User: The target is a xylose isomerase from Planctomycetota, or possibly one domain of it, and the binder is a 94-residue minibinder.

Target sequence: MNLEYAVDRLYEVGWLPMVGMELETLPDGRRYPSVLAVQREFARAGLELAIKHNLMFNCYRATWGPAGEPLDERHAADERHGTVVGACEREAAVYALAQLHEAQLRAAHSERQLASATA

Starting binder: SSVEFFFKKSDDEDFDELLKEIKEKIKNMSKEEFFNLLDELEEESEKGKGKLSAQVILIIKAFVEDYKARQRGEDLDYEYIKKKAEKFLKALSQ

Predicted complex (target, then binder):
């Protein structure tokens, strides 16, 4: 059920599967990217995604940031950094991808506003 | 955020007071700070700093559920979080 909400969120931010992407299928027939496919999307964007299991509190933390740098788990969310939590790896990965697309949409909107101001 | 606050709490603490103290401690944390705290609590417990009381663990788990709900766009109020933590605690006292 929580994975279904993460998949809902991913499509709501405008994500669409690409040809050749490794997809998994929900019981309701909807498709979503595998953890590996999500990590490849982050890599394509010059980013890295790490997922860690916190056993004490039974949650999965997904942290992402610029590739080639140590992940800064304390960094505030922005267009190149983020943190989400999920009940399993798949859920955490899908939420992280949705967060990335939200950040990209926000960055694109800001660029359009700046271009209008300089015009 | 100092993890020492959490390790100093015992099972003798009043549940309502402990819940309020933990809420006050975490309410101004960003999500990154909150999850860093969770990682630090697990790490320091494994290093032998001490043992978190069952009440602390269950209250924090309730706030993790609150965060997960907010990721889904839901608003959980304080009373829901409190009831969830109370149910966990009552199950342990059986």

What is the site like?

Expert: It spans target strands carrying K52, N54, C59, R61 and T83 to G86, loops bearing M56, F57, E73 and R74, and helical residues such as Y95. The binder meets it mainly through helices 3 and 4. Every structure and binding outcome here is predicted rather than measured.

User: How does F35Q alter the way the binder recognises the target?

Expert: Predicted recognition worsens. In helix 3, F35 rests on target V85 and makes a backbone hydrogen bond to target R61. With glutamine, no reliable pose emerges, so the spot probably prefers a nonpolar side chain. The starting design remains the running best.

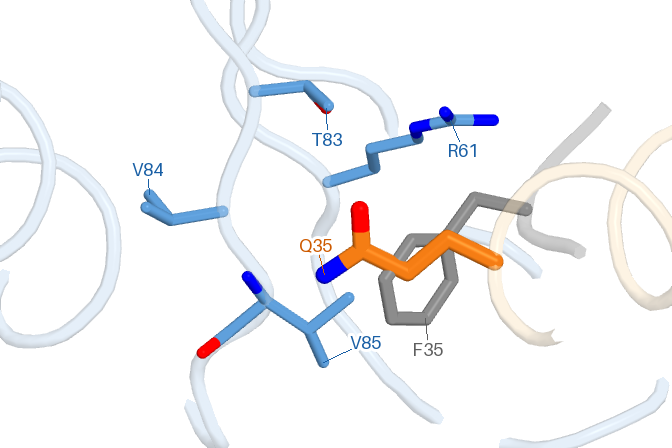
F35Q near target R61 and V85, with the old side chain gray, the new one orange and target residues blue. Each close-up shows one of several predicted models, with close polar atoms joined by dashes; the discussion ignores those that don't recur across predictions.

User: Where does the R72E variant land relative to the running best?

Expert: On par in the predictions, so R72 stays. This helix 4 arginine only grazes target N2 and Y5, while glutamate settles against Y5. Charge seems to matter little here.

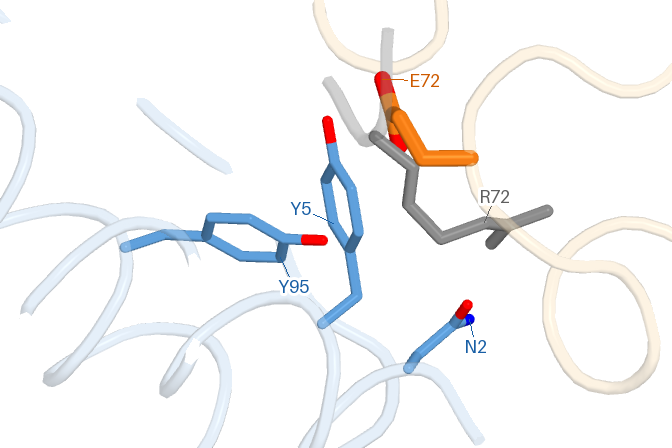
R72E beside target N2, Y5 and Y95.

User: Does L41E give this binder better affinity than the running best has?

Expert: No, far poorer predicted affinity. L41 in helix 3 lies against target F57, and the glutamate variant cannot be placed with confidence. Burying a charge against that aromatic ring is probably costly.

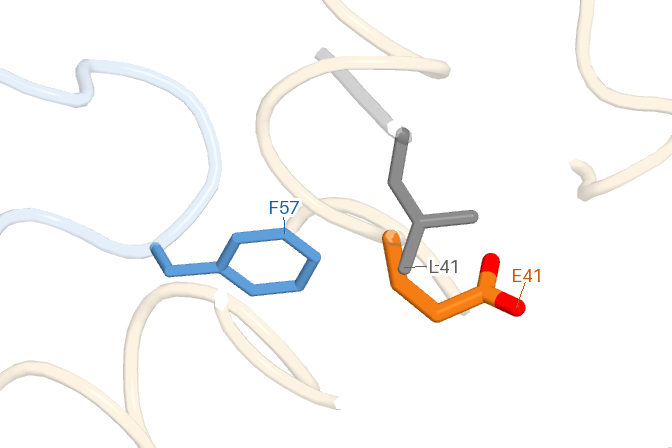
L41E beside target F57, with the variant overlaid on the earlier design's pose.

User: Is it correct to say that the K68I variant outperforms the running best?

Expert: Yes, it is predicted to, and it becomes the running best. K68 in helix 4 merely brushes target A87, whereas isoleucine covers V85, G86 and A87. Binder F35 also gains contact with target T83 and V84. A branched hydrocarbon likely suits this largely nonpolar stretch better than a charged side chain does.

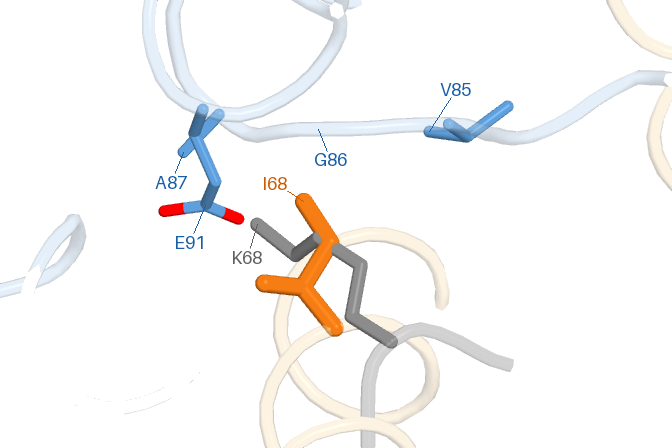
K68I with target V85, G86, A87 and E91.

User: Good or bad for binding: L38V?

Expert: Neither, as modelled, so L38 stays. Both side chains reach target F57 from helix 3, and the backbone hydrogen bond to target N54 survives. Binder F35 loses target T83 and V84, and binder L52 loses target M56, at no evident cost.

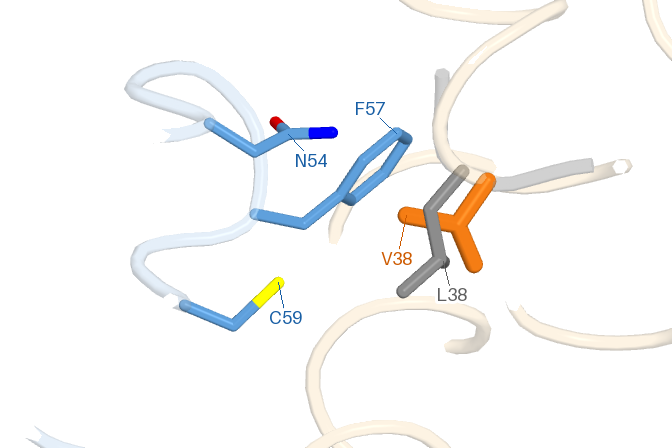
L38V among target N54, F57 and C59.

User: N28G with K31L: good idea or bad idea for binding?

Expert: Good idea; predicted affinity rises, and both replacements carry forward. Loop position 28 has no lasting target contact either way. K31 in helix 3 skims target T83 and Q99, while leucine makes no stable contact. Binder F35 trades target T83 and V84 for C59, and binder E40 loses its salt bridge to target R74. These contacts don't explain the gain, and neither replacement can be credited alone.

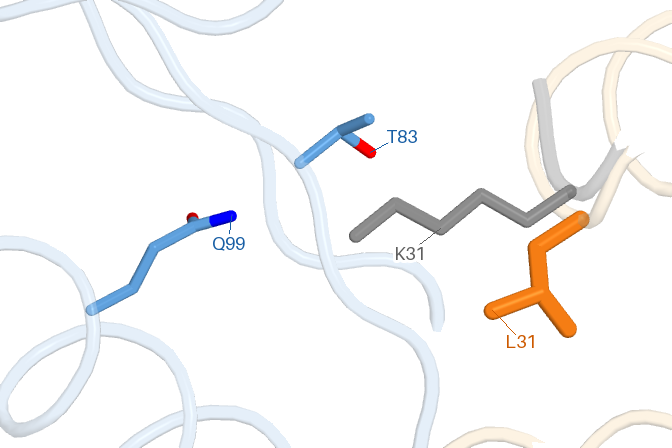
K31L near target T83 and Q99.

User: How do D39E and V64I together alter recognition?

Expert: Modelled recognition worsens. D39 in helix 3 forms salt bridges with target K52 and R61; glutamate here loses them yet stays near the negative target E73. In helix 4, V64 touches target C59, and isoleucine adds F57. Binder R72 also loses a hydrogen bond to target N2. The missing bridges may matter, but the replacements aren't separated.

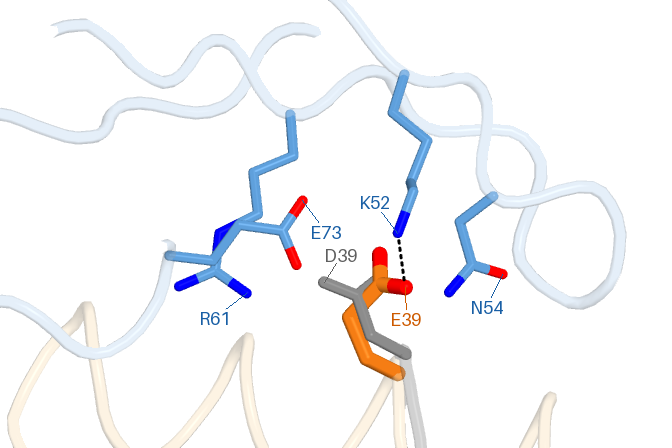
D39E among target K52, N54, R61 and E73.

User: Where does the variant with E32D and F35I land?

Expert: Below the running best, by prediction. Shortening E32 in helix 3 removes its contact with target T83. Isoleucine at 35 keeps target R61 and V85 but misses C59, and binder R72's bond to target N2 goes. Reduced reach at either position could be responsible.

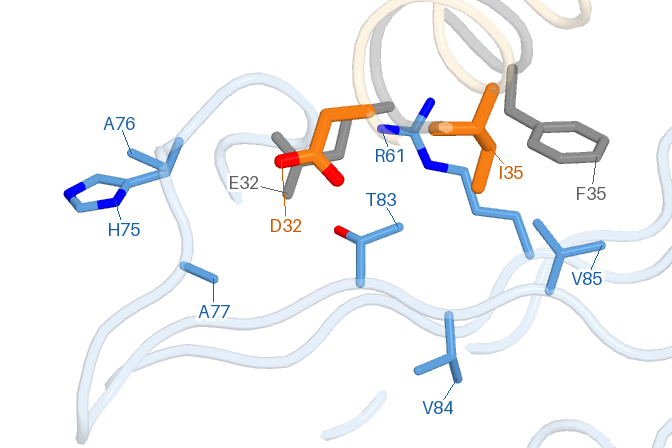
F35I and E32D near target R61, T83 and V85.

User: Does E32Y with V64A give better affinity?

Expert: No, poorer computed affinity. Tyrosine leans on target T83 as glutamate does, but alanine no longer reaches target C59. That gap is a plausible cause, although the tyrosine may contribute.

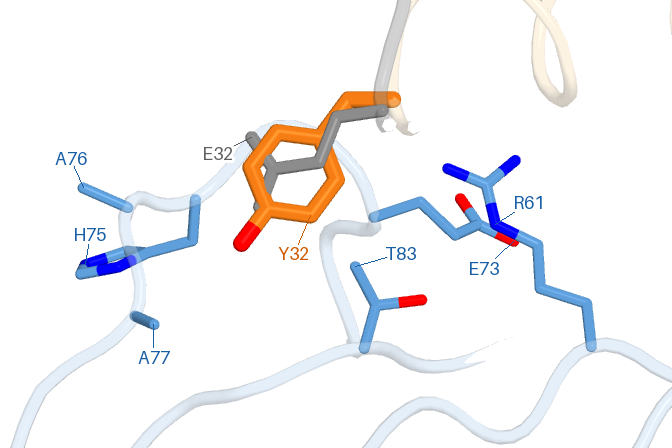
E32Y near target R61, E73, H75 and T83.

User: Is it correct that K61I outperforms the running best?

Expert: No, it is predicted to underperform. Lysine and isoleucine both lie against target F57 from helix 4, so the contacts leave the drop unexplained.

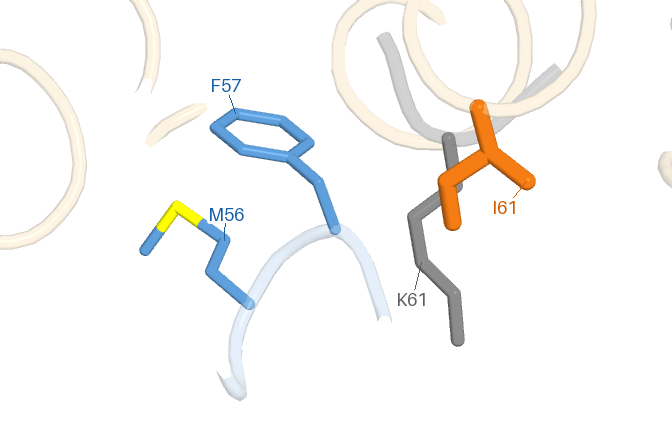
K61I beside target M56 and F57.

User: Good or bad for binding: F88L?

Expert: Bad, in the prediction. Neither side chain at this helix 5 position holds a target contact, though binder R72 loses its hydrogen bond to target N2. Perhaps the larger ring supports the binder's own fold.

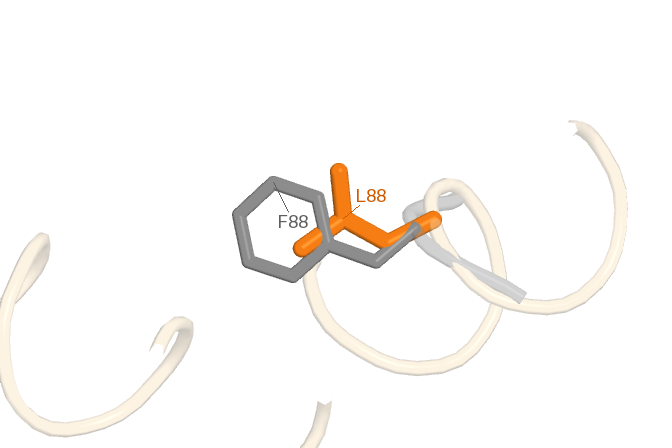
F88L with the old binder overlaid on the new pose and no target residue close enough to draw.

User: N36D plus I60V: good idea or bad idea?

Expert: Neither, really. Predicted binding holds steady, and the pair is not kept. In helix 3, N36 hydrogen-bonds to target R61, while aspartate forms salt bridges with R61 and R74. Binder E32 leaves target T83 to pair with R74, and binder D39 is no longer close to target E73. Valine at 60 in helix 4 retains isoleucine's contact with target F57. Extra salt bridges need not bring a net gain.

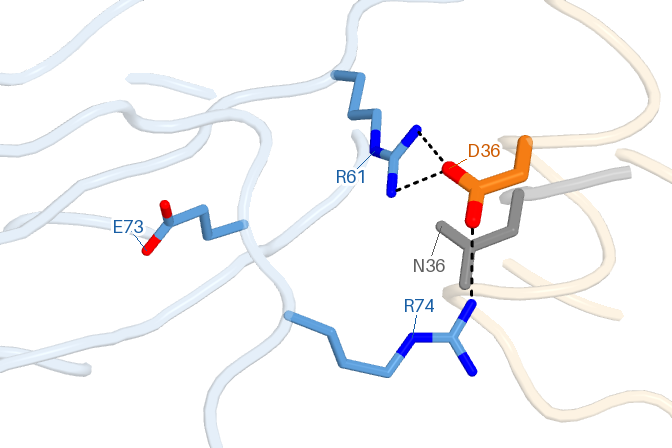
N36D with target R61, E73 and R74.

User: How does L38V with V64I alter recognition?

Expert: It is predicted to worsen. Position 38 keeps target F57 but loses its backbone hydrogen bond to N54. Isoleucine at 64 touches target F57 as well as C59, while binder F35 loses C59. Both variants containing V64I fall short, hinting at crowding, though it is never tested alone.

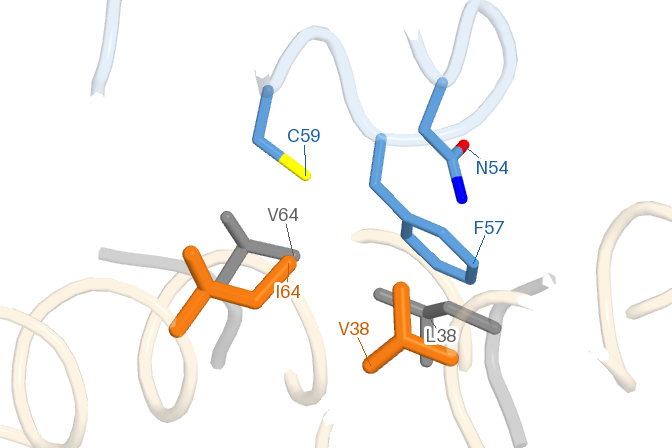
L38V and V64I around target N54, F57 and C59.

User: Where does L52Q land relative to the running best?

Expert: Below it, as computed. L52, in a binder loop, nestles against target M56, which glutamine scarcely reaches. Binder E40 regains its salt bridge to target R74, but that apparently cannot offset the weakened nonpolar contact.

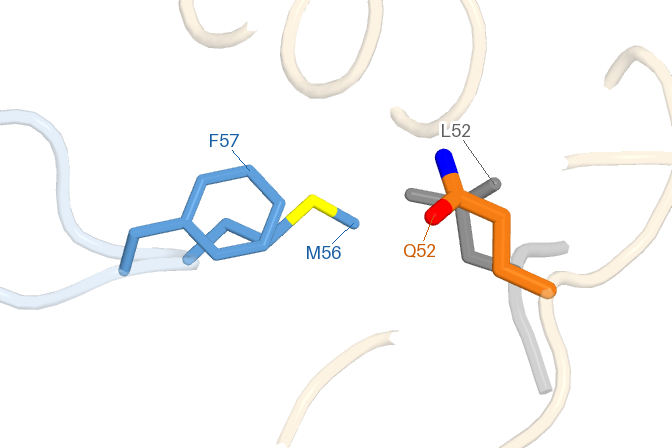
L52Q beside target M56 and F57.

User: Does L41Y with E42I give better affinity?

Expert: No, far poorer predicted affinity, with no dependable pose. In the running best, L41 meets target F57, while its helix 3 neighbour E42 touches target N54 and hydrogen-bonds to the L55 backbone. Isoleucine's side chain cannot make that bond, and tyrosine may be too bulky; either could be responsible.

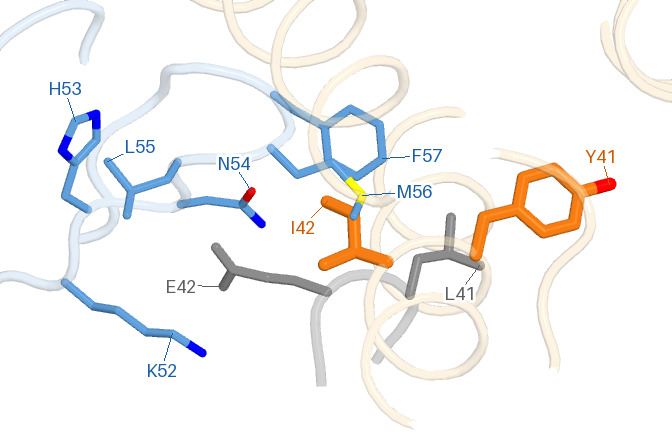
E42I and L41Y near target N54, L55, M56 and F57, with the variant overlaid on the earlier design's pose.

User: Is it correct that F35M with D39E outperforms the running best?

Expert: Yes, by a large predicted margin, and it becomes the running best. Methionine keeps phenylalanine's contacts with target R61 and V85 but gives up C59. This time glutamate preserves the salt bridges to target K52 and R61, still near E73. Binder L31 now lies across target T83, V84 and V85, while binder R72 loses its bond to target N2. Flexible methionine may let helix 3 settle so that the longer acid fits. Since D39E fares worse alongside V64I, its value seems to depend on context, and the credit belongs to the pair.

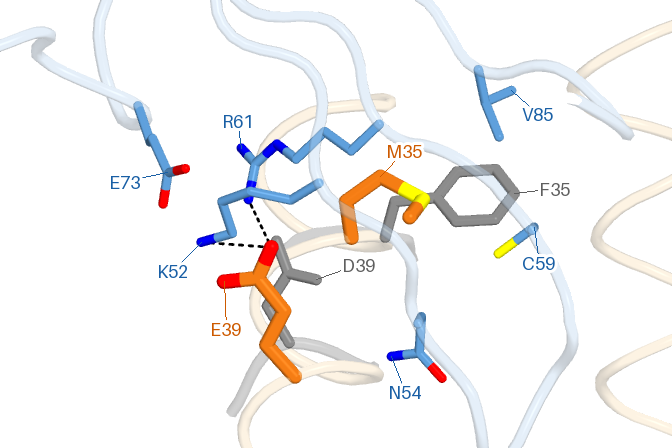
D39E and F35M among target K52, C59, R61, E73 and V85.

User: Good or bad for binding: K25A with L38V?

Expert: Very bad, as predicted. Position 25 in helix 2 has no persistent target contact with either side chain. Valine at 38 keeps target F57 but drops the backbone bond to N54. New contacts form from binder E39, E42 and R72 to target R61, N54 and Y5 respectively, so the interface hardly explains so large a fall.

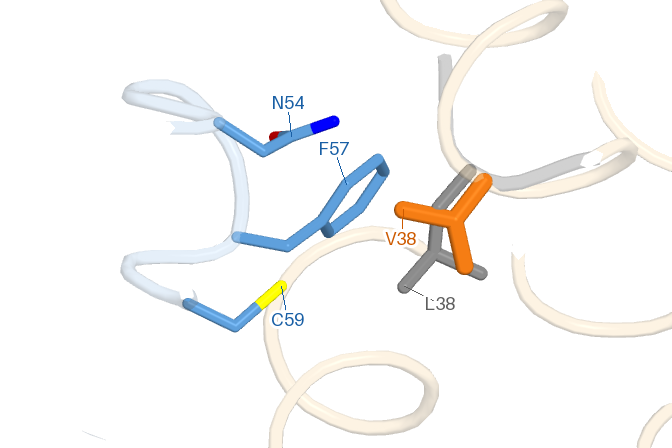
L38V beside target N54, F57 and C59.

User: N36D with L38V: good idea or bad idea?

Expert: Bad idea; expected binding drops. Aspartate turns the hydrogen bond with target R61 into a salt bridge, binder E39 presses against R61, and binder E42 hydrogen-bonds to target N54. Valine still touches target F57 but again lacks the backbone bond to N54. That bond is missing in every losing L38V variant and present in the neutral one, suggesting that it matters.

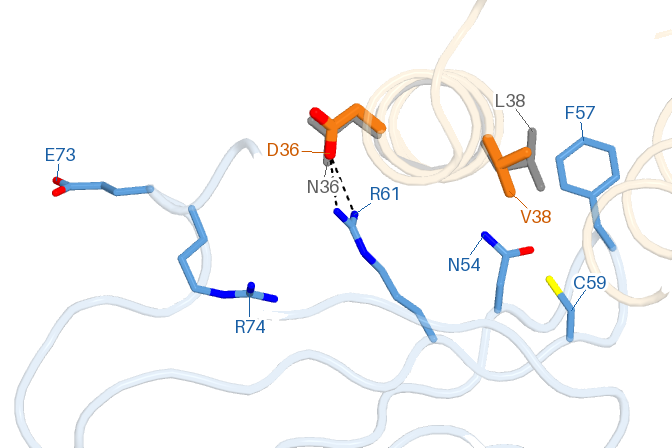
N36D and L38V with target N54, F57, R61 and R74.

User: Which design is best overall?

Expert: The one carrying N28G, K31L, F35M, D39E and K68I. It is predicted to bind far better than the start, with a confidently modelled interface.

Final binder: SSVEFFFKKSDDEDFDELLKEIKEKIKGMSLEEFMNLLEELEEESEKGKGKLSAQVILIIKAFVEDYIARQRGEDLDYEYIKKKAEKFLKALSQ

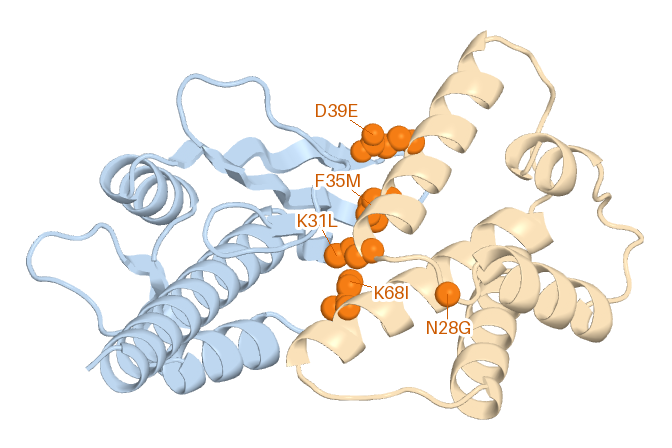
The final complex, with the target pale blue, the binder pale orange and side chains that differ from the start as orange spheres.

User: What does this target want from a binder?

Expert: The predictions favor nonpolar cover over two patches. Around target M56, F57 and C59, that comes from binder L38, L41, L52, I57, I60, V64 and probably the hydrocarbon stem of K61. Along target T83 to A87, it comes from binder L31, M35 and I68, with Q71 hydrogen-bonding to the target V85 backbone.

They also favor well-placed polar partners: an acid at binder 39 that reaches target K52 and R61, binder N36 bonding to R61, binder E42 bonding to the backbone of target L55 and M56, and binder L38 keeping its backbone bond to target N54.

They disfavor glutamine at binder 35 or 52, an acid at 41, isoleucine at 61 and leucine at 88. Resizing V64 or replacing L41 and E42 together also looks risky, though that evidence comes only from paired replacements. Added salt bridges to target R74 show no predicted benefit in the variants that make them.